# A Minibinder for a Bacterial UBC Core Protein, Edit by Edit

Our target is the UBC core domain-containing protein from Bradyrhizobium, possibly shown here as a single domain.

Target sequence: MANANETPVPDPARGGEALERDLPLALKGRTLEEAGWCRIDALTLCVPLWSPSADFFLLRLQFHCYPEWPPSAQFVNPITKDYKLGDDDRWLPNIEAPHLRVHPNYNDQKRQLICNSTTLEFYDLRHSVEARHVWDPERHNFNHTLFTITEAMRLYYRGRQG

The binder is a minibinder of 87 residues.

Starting binder sequence: MKVRVIRPFKNSKGEDVTITLILEVNDDESLSKIEVTGVDNNDPDDVKDVALTAFEILFEIKQKGLFKEDGYTITIDGKDTHVEIIN

Predicted structure:
Amino acid sequence: MANANETPVPDPARGGEALERDLPLALKGRTLEEAGWCRIDALTLCVPLWSPSADFFLLRLQFHCYPEWPPSAQFVNPITKDYKLGDDDRWLPNIEAPHLRVHPNYNDQKRQLICNSTTLEFYDLRHSVEARHVWDPERHNFNHTLFTITEAMRLYYRGRQG
Amino acid sequence: MKVRVIRPFKNSKGEDVTITLILEVNDDESLSKIEVTGVDNNDPDDVKDVALTAFEILFEIKQKGLFKEDGYTITIDGKDTHVEIIN
Repeated sequence: MANANETPVPDPARGGEALERDLPLALKGRTLEEAGWCRIDALTLCVPLWSPSADFFLLRLQFHCYPEWPPSAQFVNPITKDYKLGDDDRWLPNIEAPHLRVHPNYNDQKRQLICNSTTLEFYDLRHSVEARHVWDPERHNFNHTLFTITEAMRLYYRGRQG
Repeated sequence: MKVRVIRPFKNSKGEDVTITLILEVNDDESLSKIEVTGVDNNDPDDVKDVALTAFEILFEIKQKGLFKEDGYTITIDGKDTHVEIIN
């Protein structure tokens, strides 16, 4: 269980193993091609997401600290598969959910934060975490991250940020 | 379809209450709407916590394949949660 006094620690070998374990569960019998997902490397997935108004976004998940910590989750430019602050804001959704916001530059740290307890950045960029809704590797996997982001976008999407 | 969920909830004042959630779920099992009673909708901490709770419950229901059952109780995070499909 994640702790407010702990900082995420990379373990790429464990992350790769956990992704191989969890990916078939997330795909639910589909291939990556059938789901439209792209495996960039052993530790990186890109997942297309569509808003209710059919606006396209690409979510990049990185598994370097996974599963002890959540996957890194970033909305990215689908051409570069990266995010450049100030240039790529049209590739960030504005999601006005009580439990999830997308910050392009959290606290001037030049880091995008999808502000929800199922993302790595929630822990990596914050000093404290609410105890009630903390990442628990015994109960959670990256499907929780995808589910939370996807459903928040479906219910609370308010357009592109740029 | 609509799913009614009734469970214990500890609000931001530390009080133990019962919340009722009405979840509207599409044919692909995605969530289209959440309605809640049993909390003060003007308390932003409770609104946030209810949303987190609803998403966790819906995920557990979907993961366990329980959308097909009529009226049941499951334990989620140590709390007995009553779930029933309503139309």

Every structure and every binding outcome in this talk is computed; none has been measured at the bench.

## Round 1: p.Lys48Asp

The first replacement is p.Lys48Asp, on helix 1 of the binder. It likely disfavors complex formation, so the starting design remains the parent sequence. In the parent, Lys48 lies against Pro98 and His99 of the target. With aspartate there, the model offers no pose we can trust, so the new contacts are unknown. One plausible reason is size: aspartate is much shorter than lysine and has less hydrocarbon to lay over those two residues.

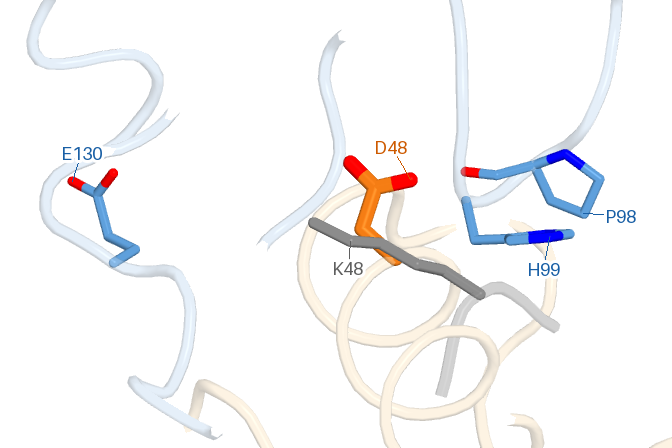
Close-up of p.Lys48Asp, old side chain gray and new one orange, with target residues Pro98, His99 and Glu130 in blue. Dashes in these pictures mark polar contacts in a single prediction; the description keeps to bonds found in a majority of the models.

## Round 2: p.Phe55Pro

Next comes p.Phe55Pro, further along the same binder helix. With this replacement in place, binding to the target is predicted to be weaker than for the parent sequence, which we keep. Phe55 touches a whole cluster of target residues: His99, Phe147, Thr148, Glu151, Ala152 and Leu155. The proline variant has no reliable modelled pose. Proline is a poor fit within a helix and also lacks the aromatic ring, so the loss probably reflects damage to both shape and contact.

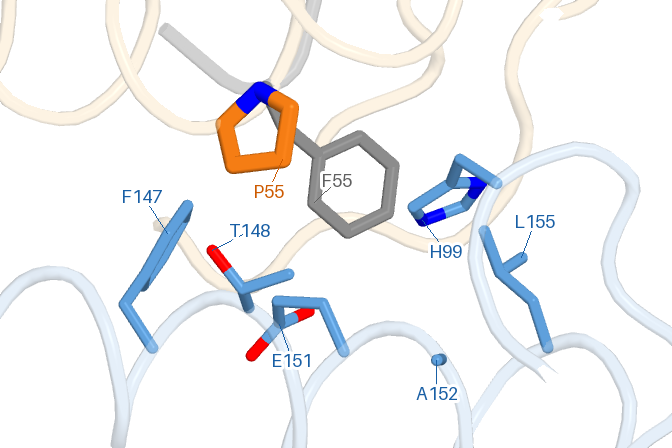
Close-up of p.Phe55Pro with target residues His99, Phe147, Thr148, Glu151, Ala152 and Leu155.

## Round 3: p.Phe59Met

Round 3 stays on helix 1 with p.Phe59Met. The predicted affinity change is a loss, and the parent sequence is again unchanged. Phe59 of the binder rests on Asn143, His144 and Phe147 of the target. Methionine is also greasy, but it is not aromatic, and the model cannot place it with confidence. Perhaps a flat ring suits the aromatic His144 and Phe147 better than a flexible chain does.

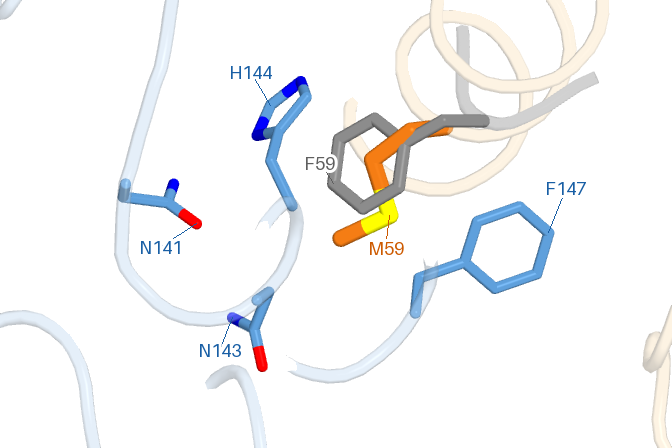
Close-up of p.Phe59Met with target residues Asn141, Asn143, His144 and Phe147.

## Round 4: p.Glu56Arg

Now a charge reversal on helix 1, p.Glu56Arg. Our model estimates that it diminishes binding, so the parent sequence carries on without it. Glu56 forms a salt bridge with Arg139 of the target. Arginine at this position would bring positive charge towards positive charge, which is the likely problem. No dependable pose emerges for the variant, so we cannot say where the new side chain goes.

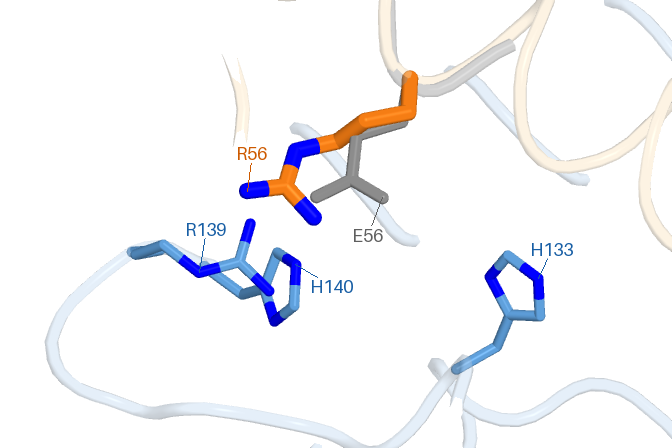
Close-up of p.Glu56Arg, laid onto the earlier design's pose, with target residues His133, Arg139 and His140.

## Round 5: p.Ile34Met, p.Phe59Tyr and p.Gln63Glu

This round combines three replacements: p.Ile34Met on strand 3, and p.Phe59Tyr and p.Gln63Glu on helix 1. The binder with all three is a stronger predicted hit than the parent sequence, and it becomes the new parent. Position 34 trades its packing against target Leu155 for a light touch on Tyr156. Tyr59 keeps the contacts of Phe59, with Asn143, His144 and Phe147. At position 63, glutamine had only grazed His144, whereas glutamate forms a salt bridge with Lys28 of the target. That new charge pair is an attractive explanation, but three edits arrive together, and this round cannot divide the credit.

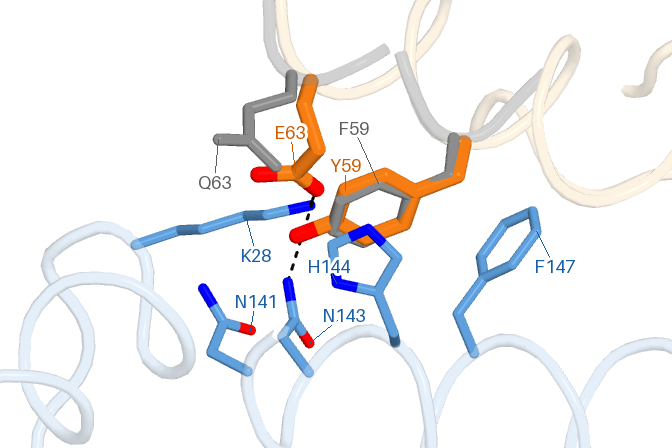
Close-up of p.Phe59Tyr and p.Gln63Glu with target residues Lys28, Asn141, Asn143, His144 and Phe147.

## Round 6: p.Asn26Tyr, p.Leu31Ile and p.Glu56Arg

Two loop replacements, p.Asn26Tyr and p.Leu31Ile, join p.Glu56Arg on helix 1. When the trio is modeled, the complex with the target is strongly destabilized, and the round 5 design remains the parent sequence. Before the change, Asn26 makes only slight contact with target Arg154. Leu31 packs against Leu155, while its backbone hydrogen-bonds to Glu151. Glu56 pairs with Arg139 and also hydrogen-bonds to His140. None of the replacements has a trustworthy pose. The charge reversal already lost when tried alone, so it may well contribute here, but the shares of the other two stay unknown.

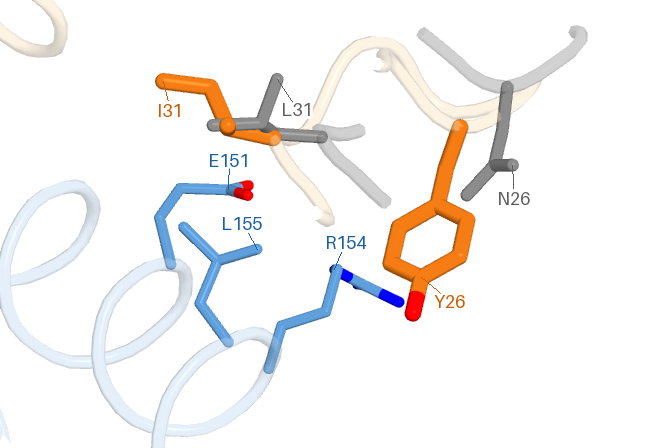
Close-up of p.Leu31Ile and p.Asn26Tyr, laid onto the earlier design's pose, with target residues Glu151, Arg154 and Leu155.

## Round 7: p.Ser30Lys, p.Lys33Ser and p.Lys62Gln

Here are p.Ser30Lys in a loop, p.Lys33Ser on strand 3 and p.Lys62Gln on helix 1. Together they likely disfavor complex formation by a wide margin, and the parent sequence stands. In the parent, Ser30 sits against Arg154 of the target, Lys33 has marginal contact with Leu155, and Lys62 lies on Phe147. The variant's pose is too uncertain to read. Lysine at position 30 would put a second positive charge beside Arg154, a reasonable suspect, though the combination does not isolate it.

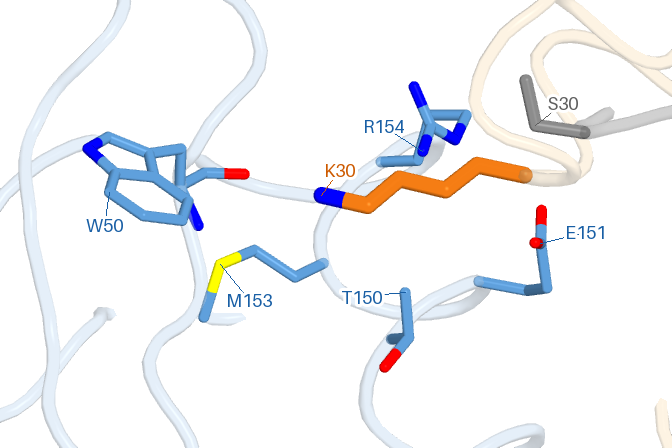
Close-up of p.Ser30Lys, laid onto the earlier design's pose, with target residues Trp50, Thr150, Glu151, Met153 and Arg154.

## Round 8: p.Leu52Val, p.Leu58Arg and p.Tyr59Glu

All three replacements now fall on helix 1: p.Leu52Val, p.Leu58Arg and p.Tyr59Glu. With them in place, binding to the target is predicted to be much weaker than for the parent sequence, which we retain. Leu52 packs on His99 and His133, Leu58 on Phe147, and Tyr59 on Asn143, His144 and Phe147. Two of these side chains become charged, and charge generally sits poorly against a greasy surface such as Phe147. That is an inference about the set; the model has no confident pose to show which edit hurts most.

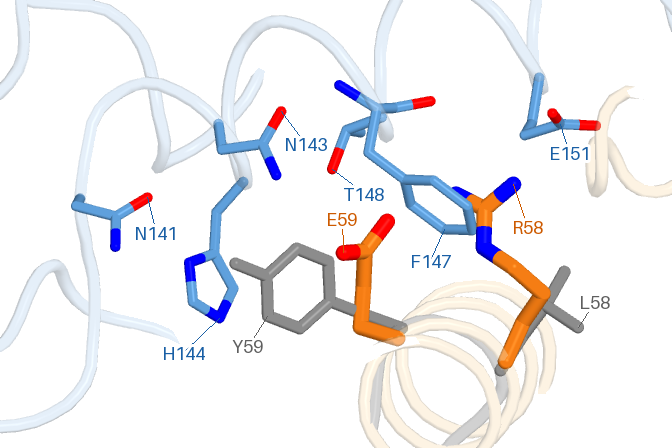
Close-up of p.Tyr59Glu and p.Leu58Arg, laid onto the earlier design's pose, with target residues Asn141, Asn143, His144, Phe147, Thr148 and Glu151.

## Round 9: p.Phe55Tyr

We return to position 55 with a single replacement, p.Phe55Tyr. The predicted affinity change is a loss, so phenylalanine stays in the parent sequence. In the current parent, Phe55 packs on target residues His99, Thr148, Glu151, Ala152 and Leu155. Tyrosine keeps the ring and adds a hydroxyl group. That extra polar group may be unwelcome in a largely greasy contact, but the modelled pose is too unsure to confirm it.

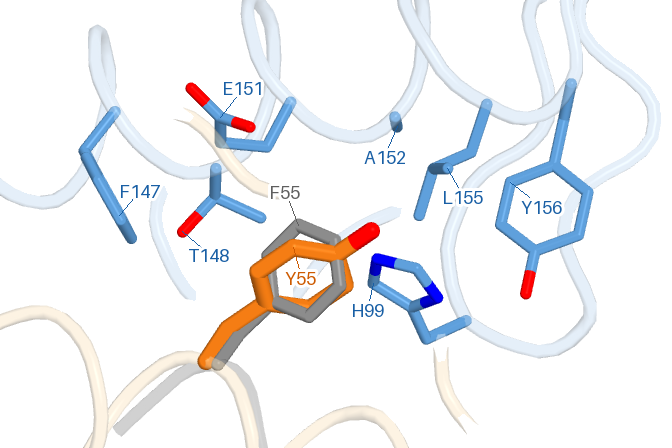
Close-up of p.Phe55Tyr with target residues His99, Phe147, Thr148, Glu151, Ala152, Leu155 and Tyr156.

## Round 10: p.Ala51Arg

One small residue on helix 1 changes here: p.Ala51Arg. Our model estimates that this greatly diminishes binding, and the parent sequence keeps its alanine. Ala51 rests directly on His99 of the target. Arginine is far bulkier and carries a charge, so it probably cannot take the place of a tiny methyl group without disturbing the fit. As the variant has no reliable pose, the nature of that disturbance remains open.

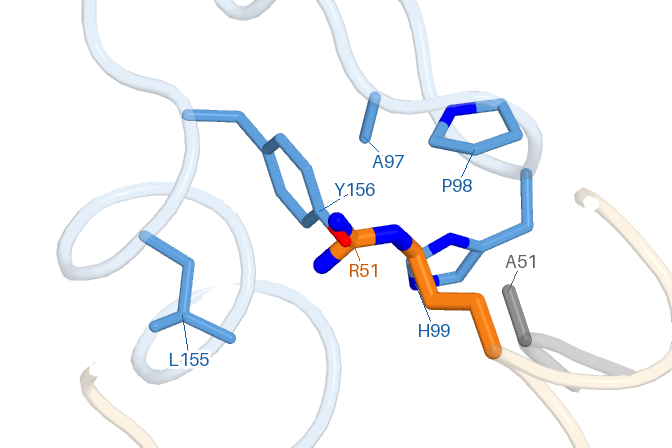
Close-up of p.Ala51Arg, laid onto the earlier design's pose, with target residues Ala97, Pro98, His99, Leu155 and Tyr156.

## Round 11: p.Glu63Gln

This round takes one of the round 5 changes back, through p.Glu63Gln. The binder with glutamine is a weaker predicted hit than the parent sequence, so Glu63 stays. Glutamate at this helix 1 position forms a salt bridge with target Lys28. Glutamine is nearly the same size but has no charge, which makes the lost charge pair the likely cause. The comparison isolates position 63 and supports a helpful role for glutamate in the round 5 combination.

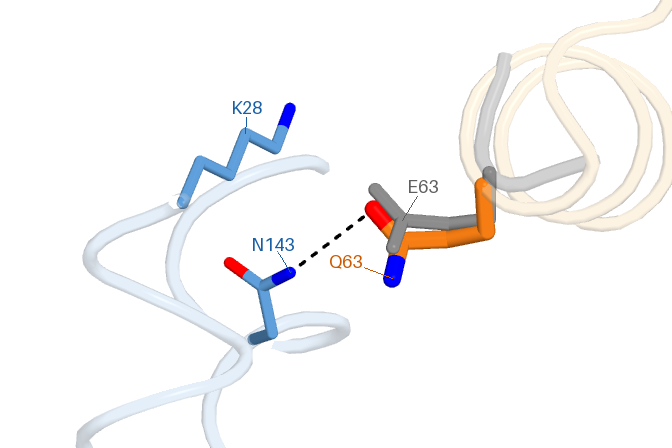
Close-up of p.Glu63Gln with target residues Lys28 and Asn143.

## Round 12: p.Leu31Met

Back in the binder loop, the replacement is p.Leu31Met. When it is modeled, the complex with the target is stabilized, and this variant becomes the parent sequence. The backbone hydrogen bond from position 31 to Glu151 survives, as does the packing on Leu155. Methionine also packs on Glu151, and elsewhere Ala51 gains contact with Pro98. A longer, flexible, greasy side chain plausibly reaches a little more of the target surface than leucine does.

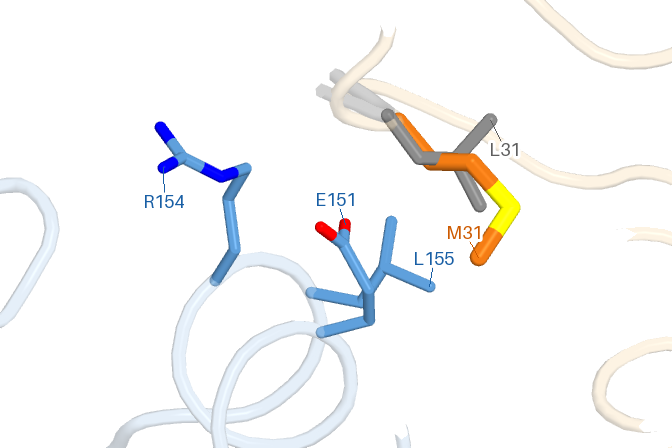
Close-up of p.Leu31Met with target residues Glu151, Arg154 and Leu155.

## Round 13: p.Leu58Phe

On helix 1, we look at p.Leu58Phe. It likely disfavors complex formation, and the parent sequence holds. Both leucine and phenylalanine pack on target Phe147, so the direct contact looks preserved. What disappears is the packing of Met31 on Glu151, some way off in the loop. The larger ring may shift the binder slightly, but the contacts alone do not settle why this variant loses.

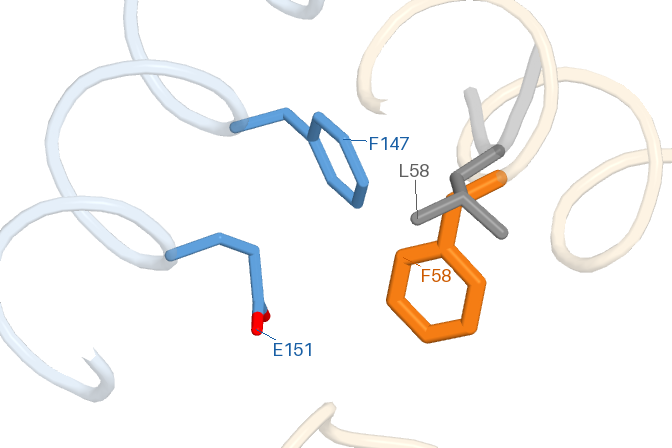
Close-up of p.Leu58Phe with target residues Phe147 and Glu151.

## Round 14: p.Ser30Asn

The loop residue beside Met31 changes next, as p.Ser30Asn. With it in place, binding to the target is predicted to be weaker than for the parent sequence, which goes forward unaltered. Serine and asparagine both lie against Arg154 of the target. Once again, Met31 gives up its packing on Glu151. Asparagine is bulkier, so it may crowd its neighbor, though the listed contacts offer only a partial explanation.

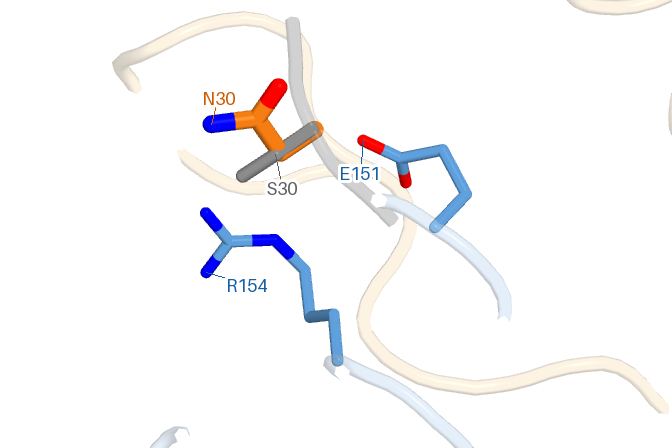
Close-up of p.Ser30Asn with target residues Glu151 and Arg154.

## Round 15: p.Phe55Leu

Position 55 comes round again, now as p.Phe55Leu. The predicted affinity change is a large loss, and the parent sequence keeps phenylalanine. Leucine still touches His99 and Glu151 and picks up Phe147, but contact with Thr148, Ala152 and Leu155 goes. Ala51 also loses Pro98. A new salt bridge between binder Asp28 and target Arg154 does not make up the difference. Leucine is smaller and has no aromatic ring, so it probably fills this site less well.

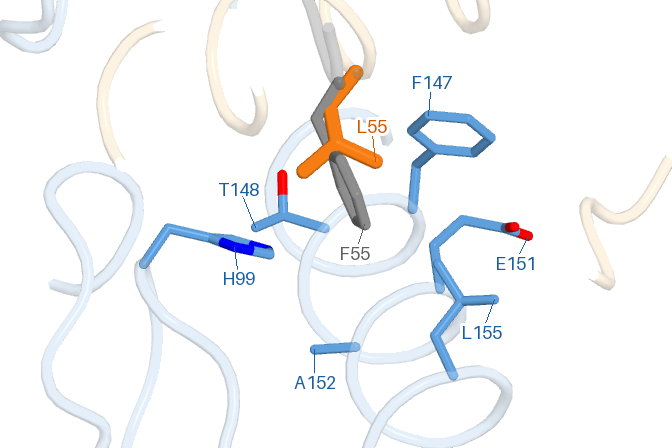
Close-up of p.Phe55Leu with target residues His99, Phe147, Thr148, Glu151, Ala152 and Leu155.

## Round 16: p.Leu52Tyr

On helix 1, the replacement is p.Leu52Tyr. Our model estimates that it boosts binding by a large margin, and the variant becomes the parent sequence. Leu52 packs on target His99 and His133. Tyr52 keeps both, adds Asn116 and Ser117, and its side chain hydrogen-bonds to the backbone of Ser117. Met34 also regains packing on Leu155. Tyrosine offers both a broad ring and a polar hydroxyl, which likely suits a patch that mixes histidines with polar residues.

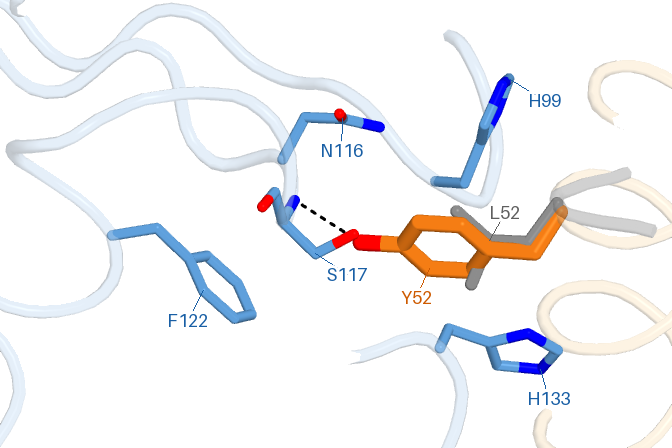
Close-up of p.Leu52Tyr with target residues His99, Asn116, Ser117, Phe122 and His133.

## Round 17: p.Phe55Arg, p.Leu58Ile and p.Asp77Glu

This set pairs p.Phe55Arg and p.Leu58Ile on helix 1 with p.Asp77Glu in a loop. The binder carrying them is a much weaker predicted hit than the parent sequence, so none is kept. Arg55 touches only Phe147 and Thr148, losing His99, Glu151, Ala152 and Leu155. Ile58 still packs on Phe147, and Glu77 gains a salt bridge with target Arg139. Met34 and Lys48 lose their contacts with Leu155 and His99. The charged arginine in a greasy site is the likeliest culprit, but the edits are not separated.

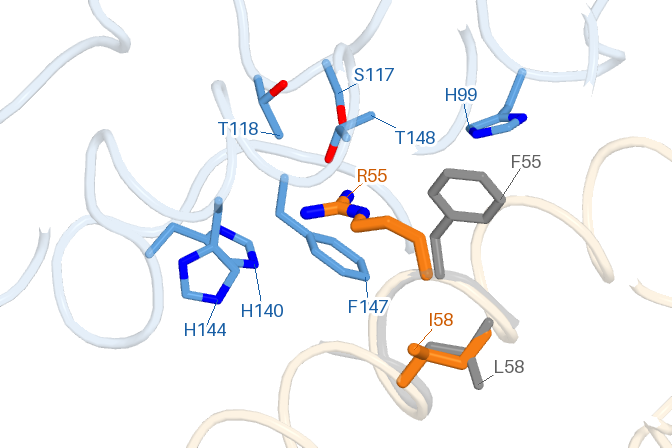
Close-up of p.Phe55Arg and p.Leu58Ile with target residues His99, Ser117, Thr118, His140, His144, Phe147 and Thr148.

## Round 18: p.Ala51Leu, p.Tyr52Arg and p.Glu56Arg

The last set sits entirely on helix 1: p.Ala51Leu, p.Tyr52Arg and p.Glu56Arg. When it is modeled, the complex with the target is strongly destabilized, and the parent sequence stays put. At stake are Ala51's contacts with Pro98 and His99, Tyr52's packing and hydrogen bond around Ser117, and Glu56's links to Arg139 and His140. No believable pose replaces them. Two added arginines facing a target patch that already holds Arg139 probably invite repulsion, but the individual shares cannot be read.

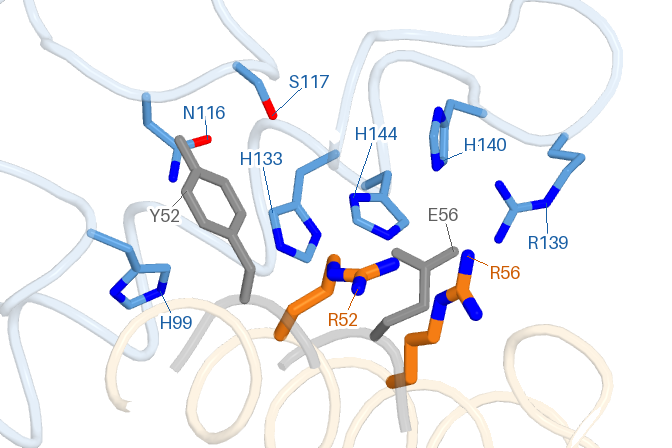
Close-up of p.Tyr52Arg and p.Glu56Arg, laid onto the earlier design's pose, with target residues His99, Asn116, Ser117, His133, Arg139, His140 and His144.

## What this target wants from a binder

The best design overall is the one from round 16, predicted to bind far better than the start. It carries p.Leu31Met, p.Ile34Met, p.Leu52Tyr, p.Phe59Tyr and p.Gln63Glu.

Final binder sequence: MKVRVIRPFKNSKGEDVTITLILEVNDDESMSKMEVTGVDNNDPDDVKDVAYTAFEILYEIKEKGLFKEDGYTITIDGKDTHVEIIN

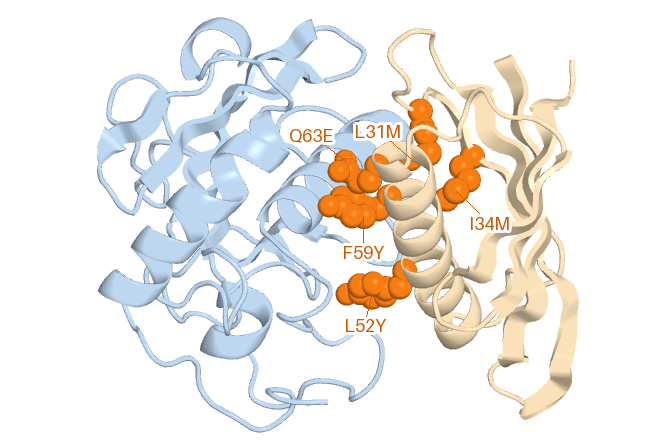
The whole final complex, target pale blue and binder pale orange, with the side chains that differ from the start shown as orange spheres.

The predictions favor a binder whose helix 1 carries most of the interface. Position 55 wants phenylalanine: proline, tyrosine and leucine each lose alone, and arginine loses in company. Position 52 favors tyrosine, which reaches Ser117 while holding His99 and His133. Position 59 favors an aromatic residue, since methionine loses alone, although tyrosine's edge over phenylalanine is never isolated. Position 51 should stay small, and leucine at 58 is the safest choice seen against Phe147.

Charge matters at the rim. Glutamate at 56 and 63 suits target Arg139 and Lys28, and single replacements back both. Lysine at 48 also looks worth keeping; in the final model it pairs with Glu130. In the loop, methionine at 31 is favored, and serine at 30 is better left alone. Methionine at 34 arrives only within a winning set, so its own value is uncertain, as is that of Lys62, changed only in a losing one.

What to avoid, on these predictions, is positive charge facing Arg139, charged side chains in the greasy sites around Phe147 and Leu155, and extra bulk where the helix lies close to His99.